Side-chain chemistry at the interface of a nanobody and an MmcQ/YjbR family protein

The target is an MmcQ/YjbR family DNA-binding protein from Actinomycetospora, or possibly one domain of it: MATIEDVLSLGSSLERSYPVHVRRCLKFRVGQIVYVAFSLDETVMGFAFPKEERAALVAAQPDRFRLPRASELRFHWVEADLATLDPVEAREFVVDAWRMVVPKKLTRAYDLAHPHGPG

The starting binder is a nanobody: QVQLQESGGGLVQAGGSLRLSCTTSGLLFRINVVSWFRQAPGEEREFVGAINRDDGDTDYADSVKGRFTISRDNAKNTFYLQMNSLKTEDTAVYYCAAGRGGIVRDEEYYSYWGQGTQVTVSS

Structure prediction before any mutation:
């Protein structure tokens, strides 16, 4: 079962990524783009995720994932209950989300340096 | 998760042809490259070829160039290995594998693997 602590160092160390708090909620950004955001109680992780695949993900695993609220449906975004993820899985979703917001050159370099993923 | 399932293996005479299929499911956006590897008994698993899903770029081991062709059907989430002019040396268990990165021959770079399908080429 994952917690915010399982992804904090990753969100701070990925190329061009930095943490911020907005209204006390932690987010990871690249430039002005939020690619990961946490609920105030730190139990829910929202993250960049292809909107073409998120309906299937939620339908297959509705106890783990959910669609964002209606105002956010136009964005590539999905939400997960952290307690339903293992730490490796949570870190993989963070790197997946980061890949969506950086140039392919950076994702290529990351993948070559981490053949087994973020660990 | 990503799941891969091979099919199409079997027995074929030397000089014959066979088409293998690799059907993909799950988190498909994690699949940027699909590769085929093979392993004969007592041998290390070896690279056969790969295709980049988005641009269709391919790479082939020298031992199969000109005889094997990899293709994709994105509507069916399926990748194919067309094997022509088969030789007894092609006898092996064939695996499909998928990764997030670019085409790489090293199996270490592929996170998702099928169960394998046996190809036997008789003389």
């Amino acid at each position: 079962m994952a917690t915010i602590e399982d992804v904090l160092s990753l969100g701070s160390s990925l190329e061009r990524s930095y943490p911020v708090h907005v209204r006390r909620c932690l987010k990871f950004r690249v430039g002005q783009i939020v690619y990961v955001a946490f609920s105030l109680d730190e139990t829910v992780m929202g993250f960049a995720f292809p909107k073409e695949e998120r309906a299937a993900l939620v339908a297959a695993q509705p106890d783990r994932f959910r669609l964002p609220r209606a105002s956010e449906l136009r964005f590539h975004w999905v939400e997960a209950d952290l307690a339903t993820l293992d730490p490796v899985e949570a870190r993989e979703f963070v790197v997946d989300a980061w890949r969506m917001v950086v140039p392919k050159k950076l994702t290529r370099a990351y993948d070559l340096a981490h053949p087994h993923g973020p660990g | 998760q990503v799941q891969l399932q091979e099919s199409g293996g079997g027995l074929v005479q030397a000089g014959g042809s066979l088409r293998l299929s690799c059907t993909t499911s799950g988190l498909l956006f994690r699949i940027n490259v699909v590769s085929w590897f093979r392993q004969a008994p007592g041998e290390e698993r070896e690279f056969v070829g790969a295709i980049n899903r988005d641009d269709g770029d391919t790479d082939y081991a020298d031992s199969v160039k000109g005889r094997f062709t990899i293709s994709r059907d994105n509507a069916k989430n399926t990748f194919y290995l067309q094997m022509n002019s088969l030789k007894t040396e092609d006898t092996a268990v064939y695996y499909c594998a998928a990764g997030r990165g670019g085409i790489v021959r090293d199996e270490e770079y592929y996170s998702y693997w099928g169960q394998g399908t046996q190809v036997t080429v008789s003389s």

The site spans helices and loops, with residues numbered sequentially along each chain. In the binder's CDR1, Leu27 and Phe29 rest on target Phe49, the backbones of Leu28 and Phe29 hydrogen-bond to target Glu53, and Arg30 forms salt bridges with target Glu92 and Asp96. In CDR3, Arg100 also pairs with Asp96, while Glu108 and Tyr109 lie along the target's Leu112, Pro115 and His116. All structures and binding outcomes here are computed rather than measured. Each trial swaps binder residues in the baseline, the best design so far.

The first trial swaps Leu28 to Tyr and Tyr109 to His, which seems highly unfavorable to predicted binding. The variant cannot be placed reliably on the target. Histidine may cover target Leu112 and Pro115 less well than tyrosine does, but the two swaps cannot be judged separately.

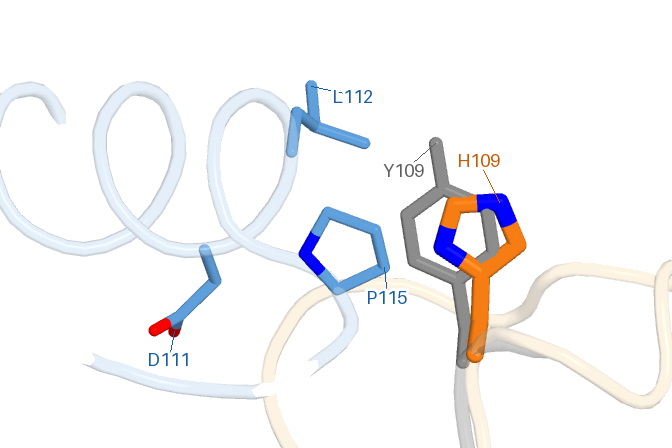
Tyr109 to His, overlaid on the baseline pose near target Asp111, Leu112 and Pro115, with the old side chain gray, the new one orange and target residues blue. Dashes in these pictures mark polar contacts in a single prediction; only those that persist from model to model count as bonds in the text.

The second trial combines Arg30 to Met, Gly101 to Lys, Gly102 to Pro and Tyr109 to Asp, and the variant is predicted to associate far less readily. Its position is again uncertain. Methionine cannot replace arginine's salt bridges to target Glu92 and Asp96, and aspartate puts a charge where a ring meets nonpolar surface. Either could contribute, as could the loss of flexible glycines.

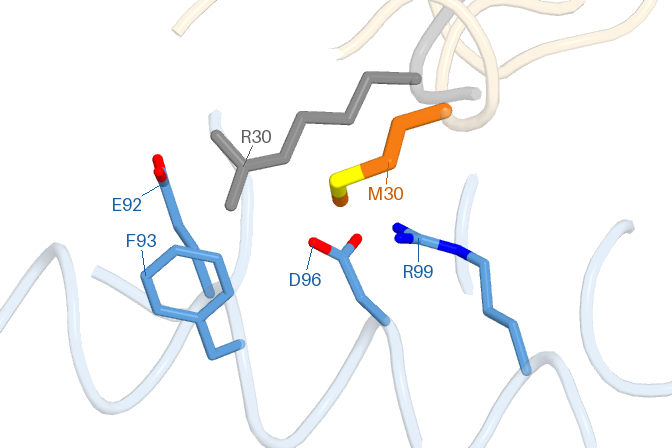
Arg30 to Met, overlaid on the baseline pose near target Glu92, Phe93, Asp96 and Arg99.

If Ser111 to Lys is made alone, predicted binding is better. Serine only grazes target Pro115, whereas lysine forms a salt bridge with target Glu92 and lies against His116. Its length and positive charge probably account for the gain, although binder Arg100 also trades its salt bridge from target Asp96 to Asp111. This variant becomes the baseline.

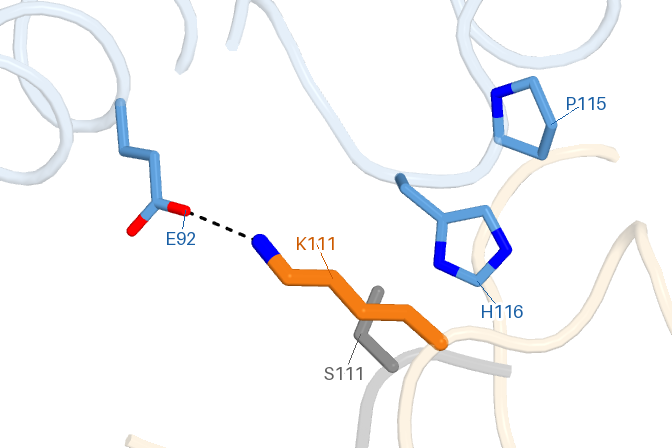
Ser111 to Lys, with target Glu92, Pro115 and His116.

Given Lys111 to His, the model expects diminished binding. Histidine hydrogen-bonds to the backbone of target Pro115 but gives up lysine's contacts with Glu92 and His116, and binder Arg100 leaves target Asp111. A shorter, mostly neutral side chain appears a poor substitute, even though binder Asp54 gains a salt bridge to target Lys104. Lysine stays.

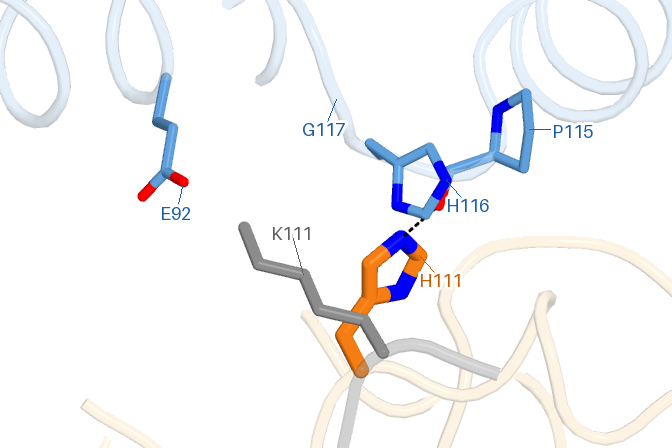
Lys111 to His, with target Glu92, Pro115 and His116.

With Asp54 to Glu and Gly101 to Ser, the binder appears in the model to bind more tightly. The longer acid in CDR2 reaches target Lys104, where aspartate has no lasting contact in the baseline. Serine hydrogen-bonds to target Asp111, replacing glycine's backbone bond to target Arg108, and binder Arg100 returns its salt bridge to Asp96. Either swap may be responsible, and both are carried forward.

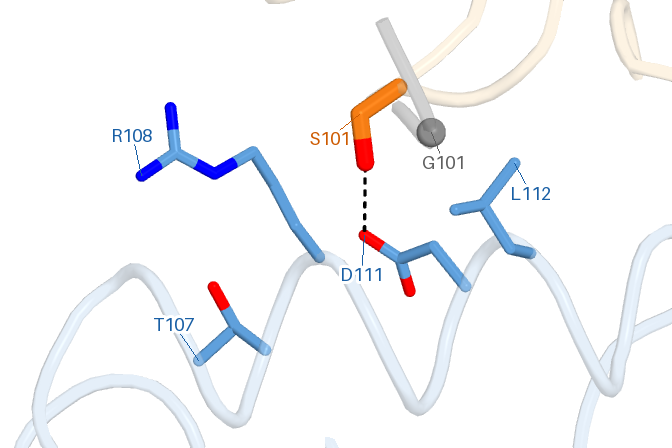
Gly101 to Ser, with target Thr107, Arg108, Asp111 and Leu112.

Placing Leu28 to Thr and Glu108 to Arg in this baseline proves strongly unfavorable to predicted binding. Position 28 loses its backbone hydrogen bond to target Glu53, perhaps because threonine, branched close to the main chain, reshapes the loop. Binder Arg108 keeps a backbone bond to target His116 but lacks glutamate's packing on Pro115 and His116. Neither swap is kept.

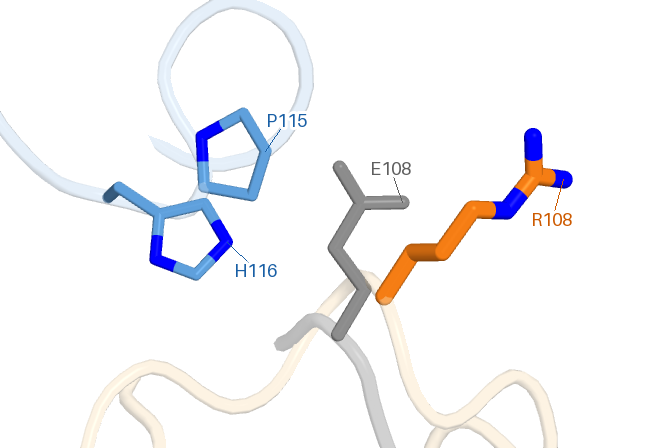
Glu108 to Arg, with target Pro115 and His116.

The seventh trial brings together Asn32 to Lys, Arg53 to Lys, Gly102 to Glu and Ile103 to Val, and this variant is predicted to associate more readily. Binder Glu102 forms a salt bridge with target Arg108, where glycine only brushes Leu112. Neither lysine makes a lasting contact, and valine, like isoleucine, hardly meets the target. Binder Arg100 again pairs with target Asp111, which Ser101 releases. The new charge pair is a plausible cause, though it is not isolated, and all four swaps enter the baseline.

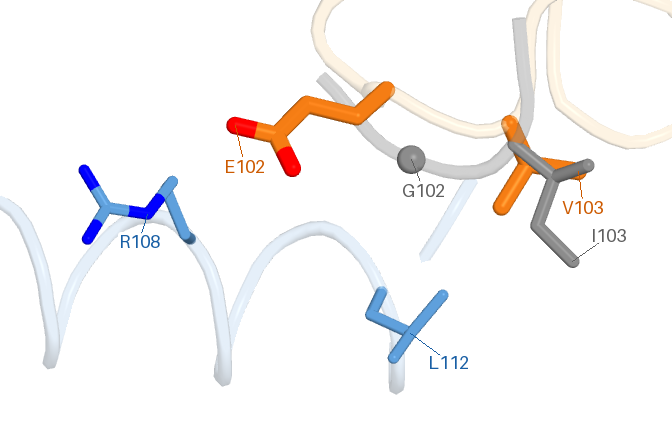
Gly102 to Glu and Ile103 to Val, with target Arg108 and Leu112.

If Leu28 to Ser, Phe29 to Trp, Ser101 to Tyr and Tyr110 to Leu are made together, binding is expected to be much poorer. No dependable arrangement of the complex emerges. Phe29 normally nestles against target Phe49, Pro50, Glu53 and Asp96, and tryptophan may be too large for that space, but the other swaps could equally be at fault.

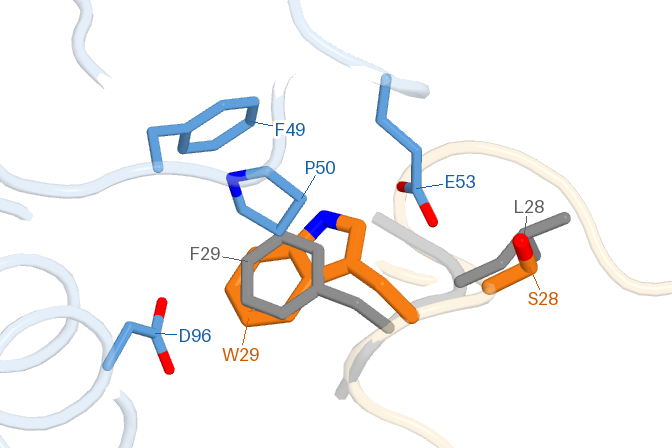
Phe29 to Trp and Leu28 to Ser, overlaid on the baseline pose near target Phe49, Pro50, Glu53 and Asp96.

Given Asp57 to Ser and Glu108 to Arg, the model expects essentially unaltered binding, so the baseline stands. Binder position 57 stays clear of the target. Position 108 bonds to target His116 through the backbone with either residue, which may explain why reversing its charge is tolerated. The CDR1 backbone bonds to target Glu53 disappear without evident cost, a result the contacts do not explain.

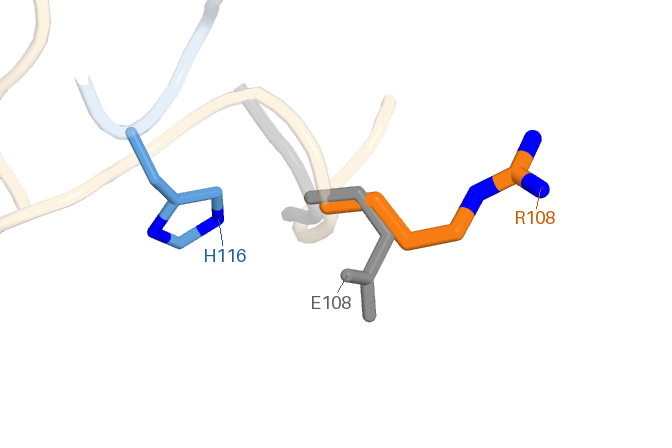
Glu108 to Arg, with target His116.

With Val34 to Ala and Glu108 to Arg, the modelled binder holds the target about as tightly as before, and the swaps are not adopted. Binder position 34 has no lasting contact, and the backbone bond to target His116 survives. Arginine's repeated tolerance at 108 suggests that Leu28 to Thr caused the loss in the sixth trial, although that baseline differs.

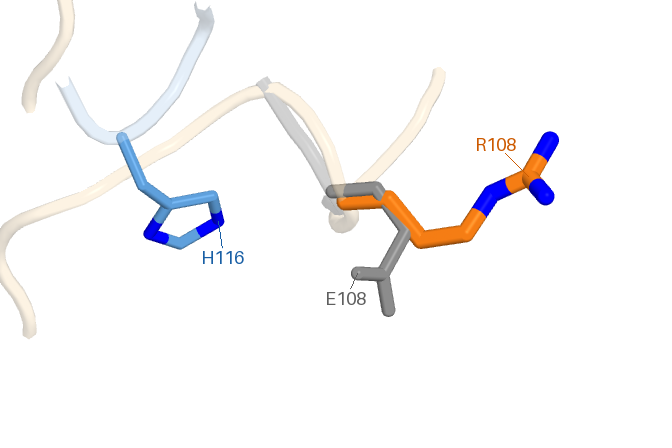
Glu108 to Arg, beside target His116.

Pairing Leu28 to Thr with Lys111 to Ser seems very unfavorable to predicted binding. Binder positions 28 and 29 both lose their backbone bonds to target Glu53, and serine reaches neither Glu92 nor His116. Binder Arg100 picks up Glu92, evidently without compensating. The result fits both the earlier benefit of lysine and the suspicion about threonine.

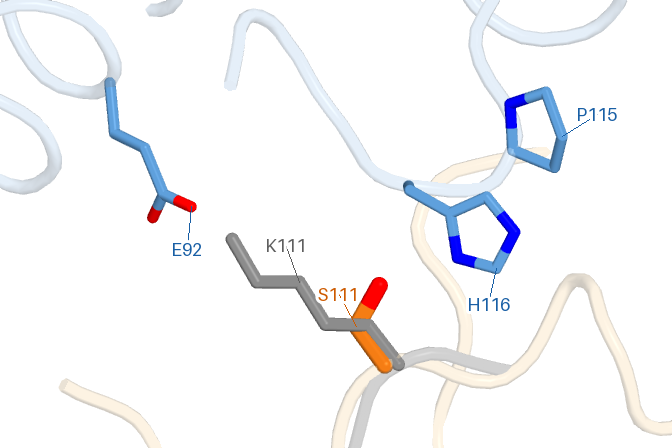
Lys111 to Ser, with target Glu92, Pro115 and His116.

A variant carrying Phe29 to Lys, Arg30 to Lys, Arg100 to Leu and Tyr109 to Leu is predicted to associate far less readily, and its placement is unreliable. The swaps remove the rings that cover target Phe49 and Pro50 and, separately, Leu112 and Pro115, along with the charge that pairs with target Asp111. With so much changed, the trial cannot show whether lysine could serve at position 30.

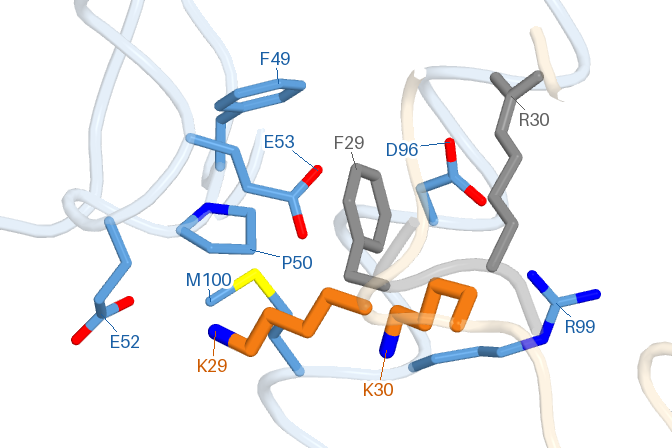
Phe29 to Lys and Arg30 to Lys, overlaid on the baseline pose near target Phe49, Pro50, Glu53, Asp96 and Arg99.

If Leu28 to Phe and Arg100 to Gly are made, predicted binding is poorer. Phenylalanine keeps the backbone bond to target Glu53 and adds packing against it. Glycine gives up arginine's salt bridge to target Asp111 and its packing there and on Arg99. That loss is the likelier cause, suggesting that arginine is useful despite the like charge of Arg99. A regained bond from binder Ser101 to Asp111 does not make up the difference.

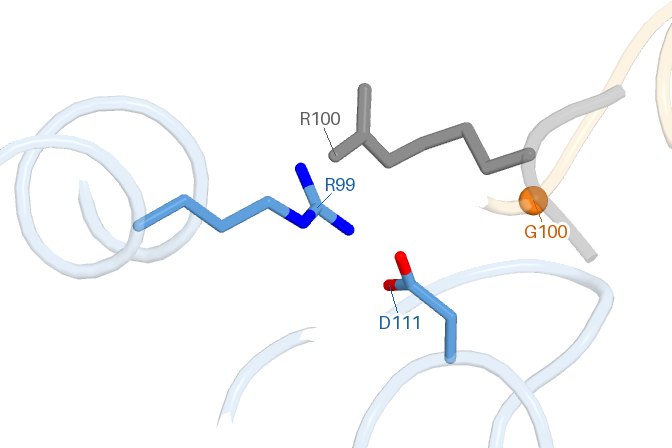
Arg100 to Gly, with target Arg99 and Asp111.

Given Leu28 to Ala, Phe29 to Leu, Arg100 to His and Tyr109 to Leu, the model expects greatly diminished binding and finds no trustworthy position for the binder. Leucine preserves the nonpolar character of both rings but not their broad, flat faces, and histidine lacks arginine's reach and dependable charge. The share of each swap is unknown.

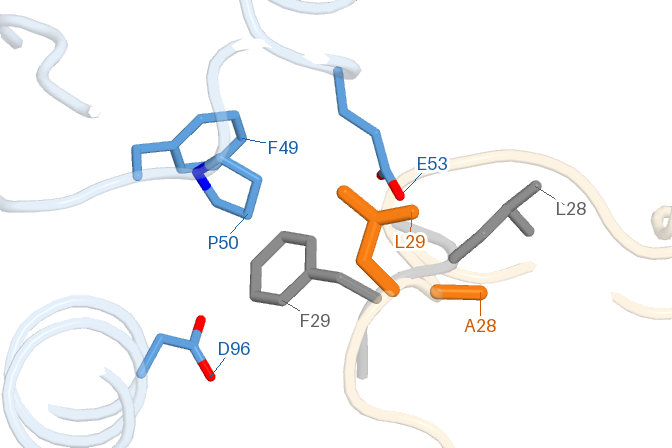
Phe29 to Leu and Leu28 to Ala, overlaid on the baseline pose near target Phe49, Pro50, Glu53 and Asp96.

With Arg30 to His alone, the binder is predicted to bind far less tightly, and no well-defined complex remains. Arginine's long, positively charged side chain spans target Glu92 and Asp96, which histidine probably cannot do. Because this swap stands alone, it marks Arg30 as a likely anchor of the interface.

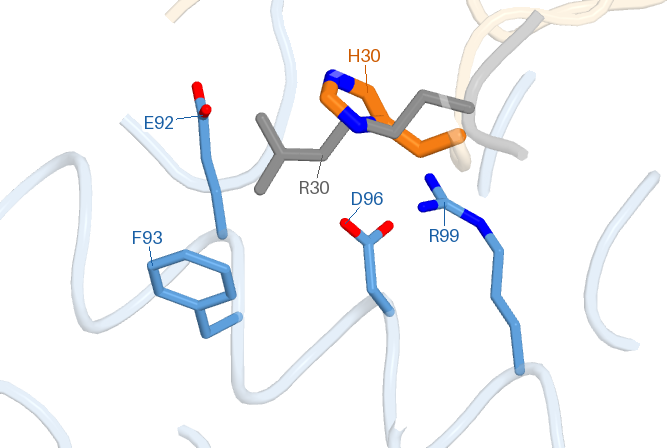
Arg30 to His, overlaid on the baseline pose near target Glu92, Phe93, Asp96 and Arg99.

The best design overall comes from the seventh trial and carries Asn32 to Lys, Arg53 to Lys, Asp54 to Glu, Gly101 to Ser, Gly102 to Glu, Ile103 to Val and Ser111 to Lys. It is predicted to bind far better than the starting nanobody, with a confidently modelled interface.

Its sequence is: QVQLQESGGGLVQAGGSLRLSCTTSGLLFRIKVVSWFRQAPGEEREFVGAINKEDGDTDYADSVKGRFTISRDNAKNTFYLQMNSLKTEDTAVYYCAAGRSEVVRDEEYYKYWGQGTQVTVSS

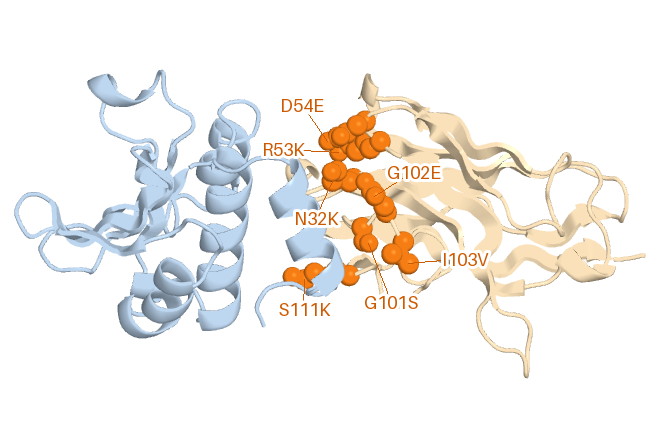
The whole complex, with the target pale blue, the binder pale orange and side chains that differ from the start shown as orange spheres.

Against this target, the predictions favor long side chains of complementary charge. Single swaps give the clearest support to binder Arg30, facing target Glu92 and Asp96, and binder Lys111, facing Glu92 and His116. Combined swaps support Arg100 near target Asp111, and glutamates at binder positions 54 and 102, opposite target Lys104 and Arg108. The favored designs also keep Phe29 against target Phe49 and Pro50, Tyr109 over target Leu112 and Pro115, and leucine at 28, though none of these is tested alone. Binder positions 34, 57 and 108 appear tolerant of the swaps tried. The predictions argue against histidine at 30 or 111, serine at 111 and, less directly, threonine at 28, glycine at 100 and replacement of the aromatic rings at 29 and 109.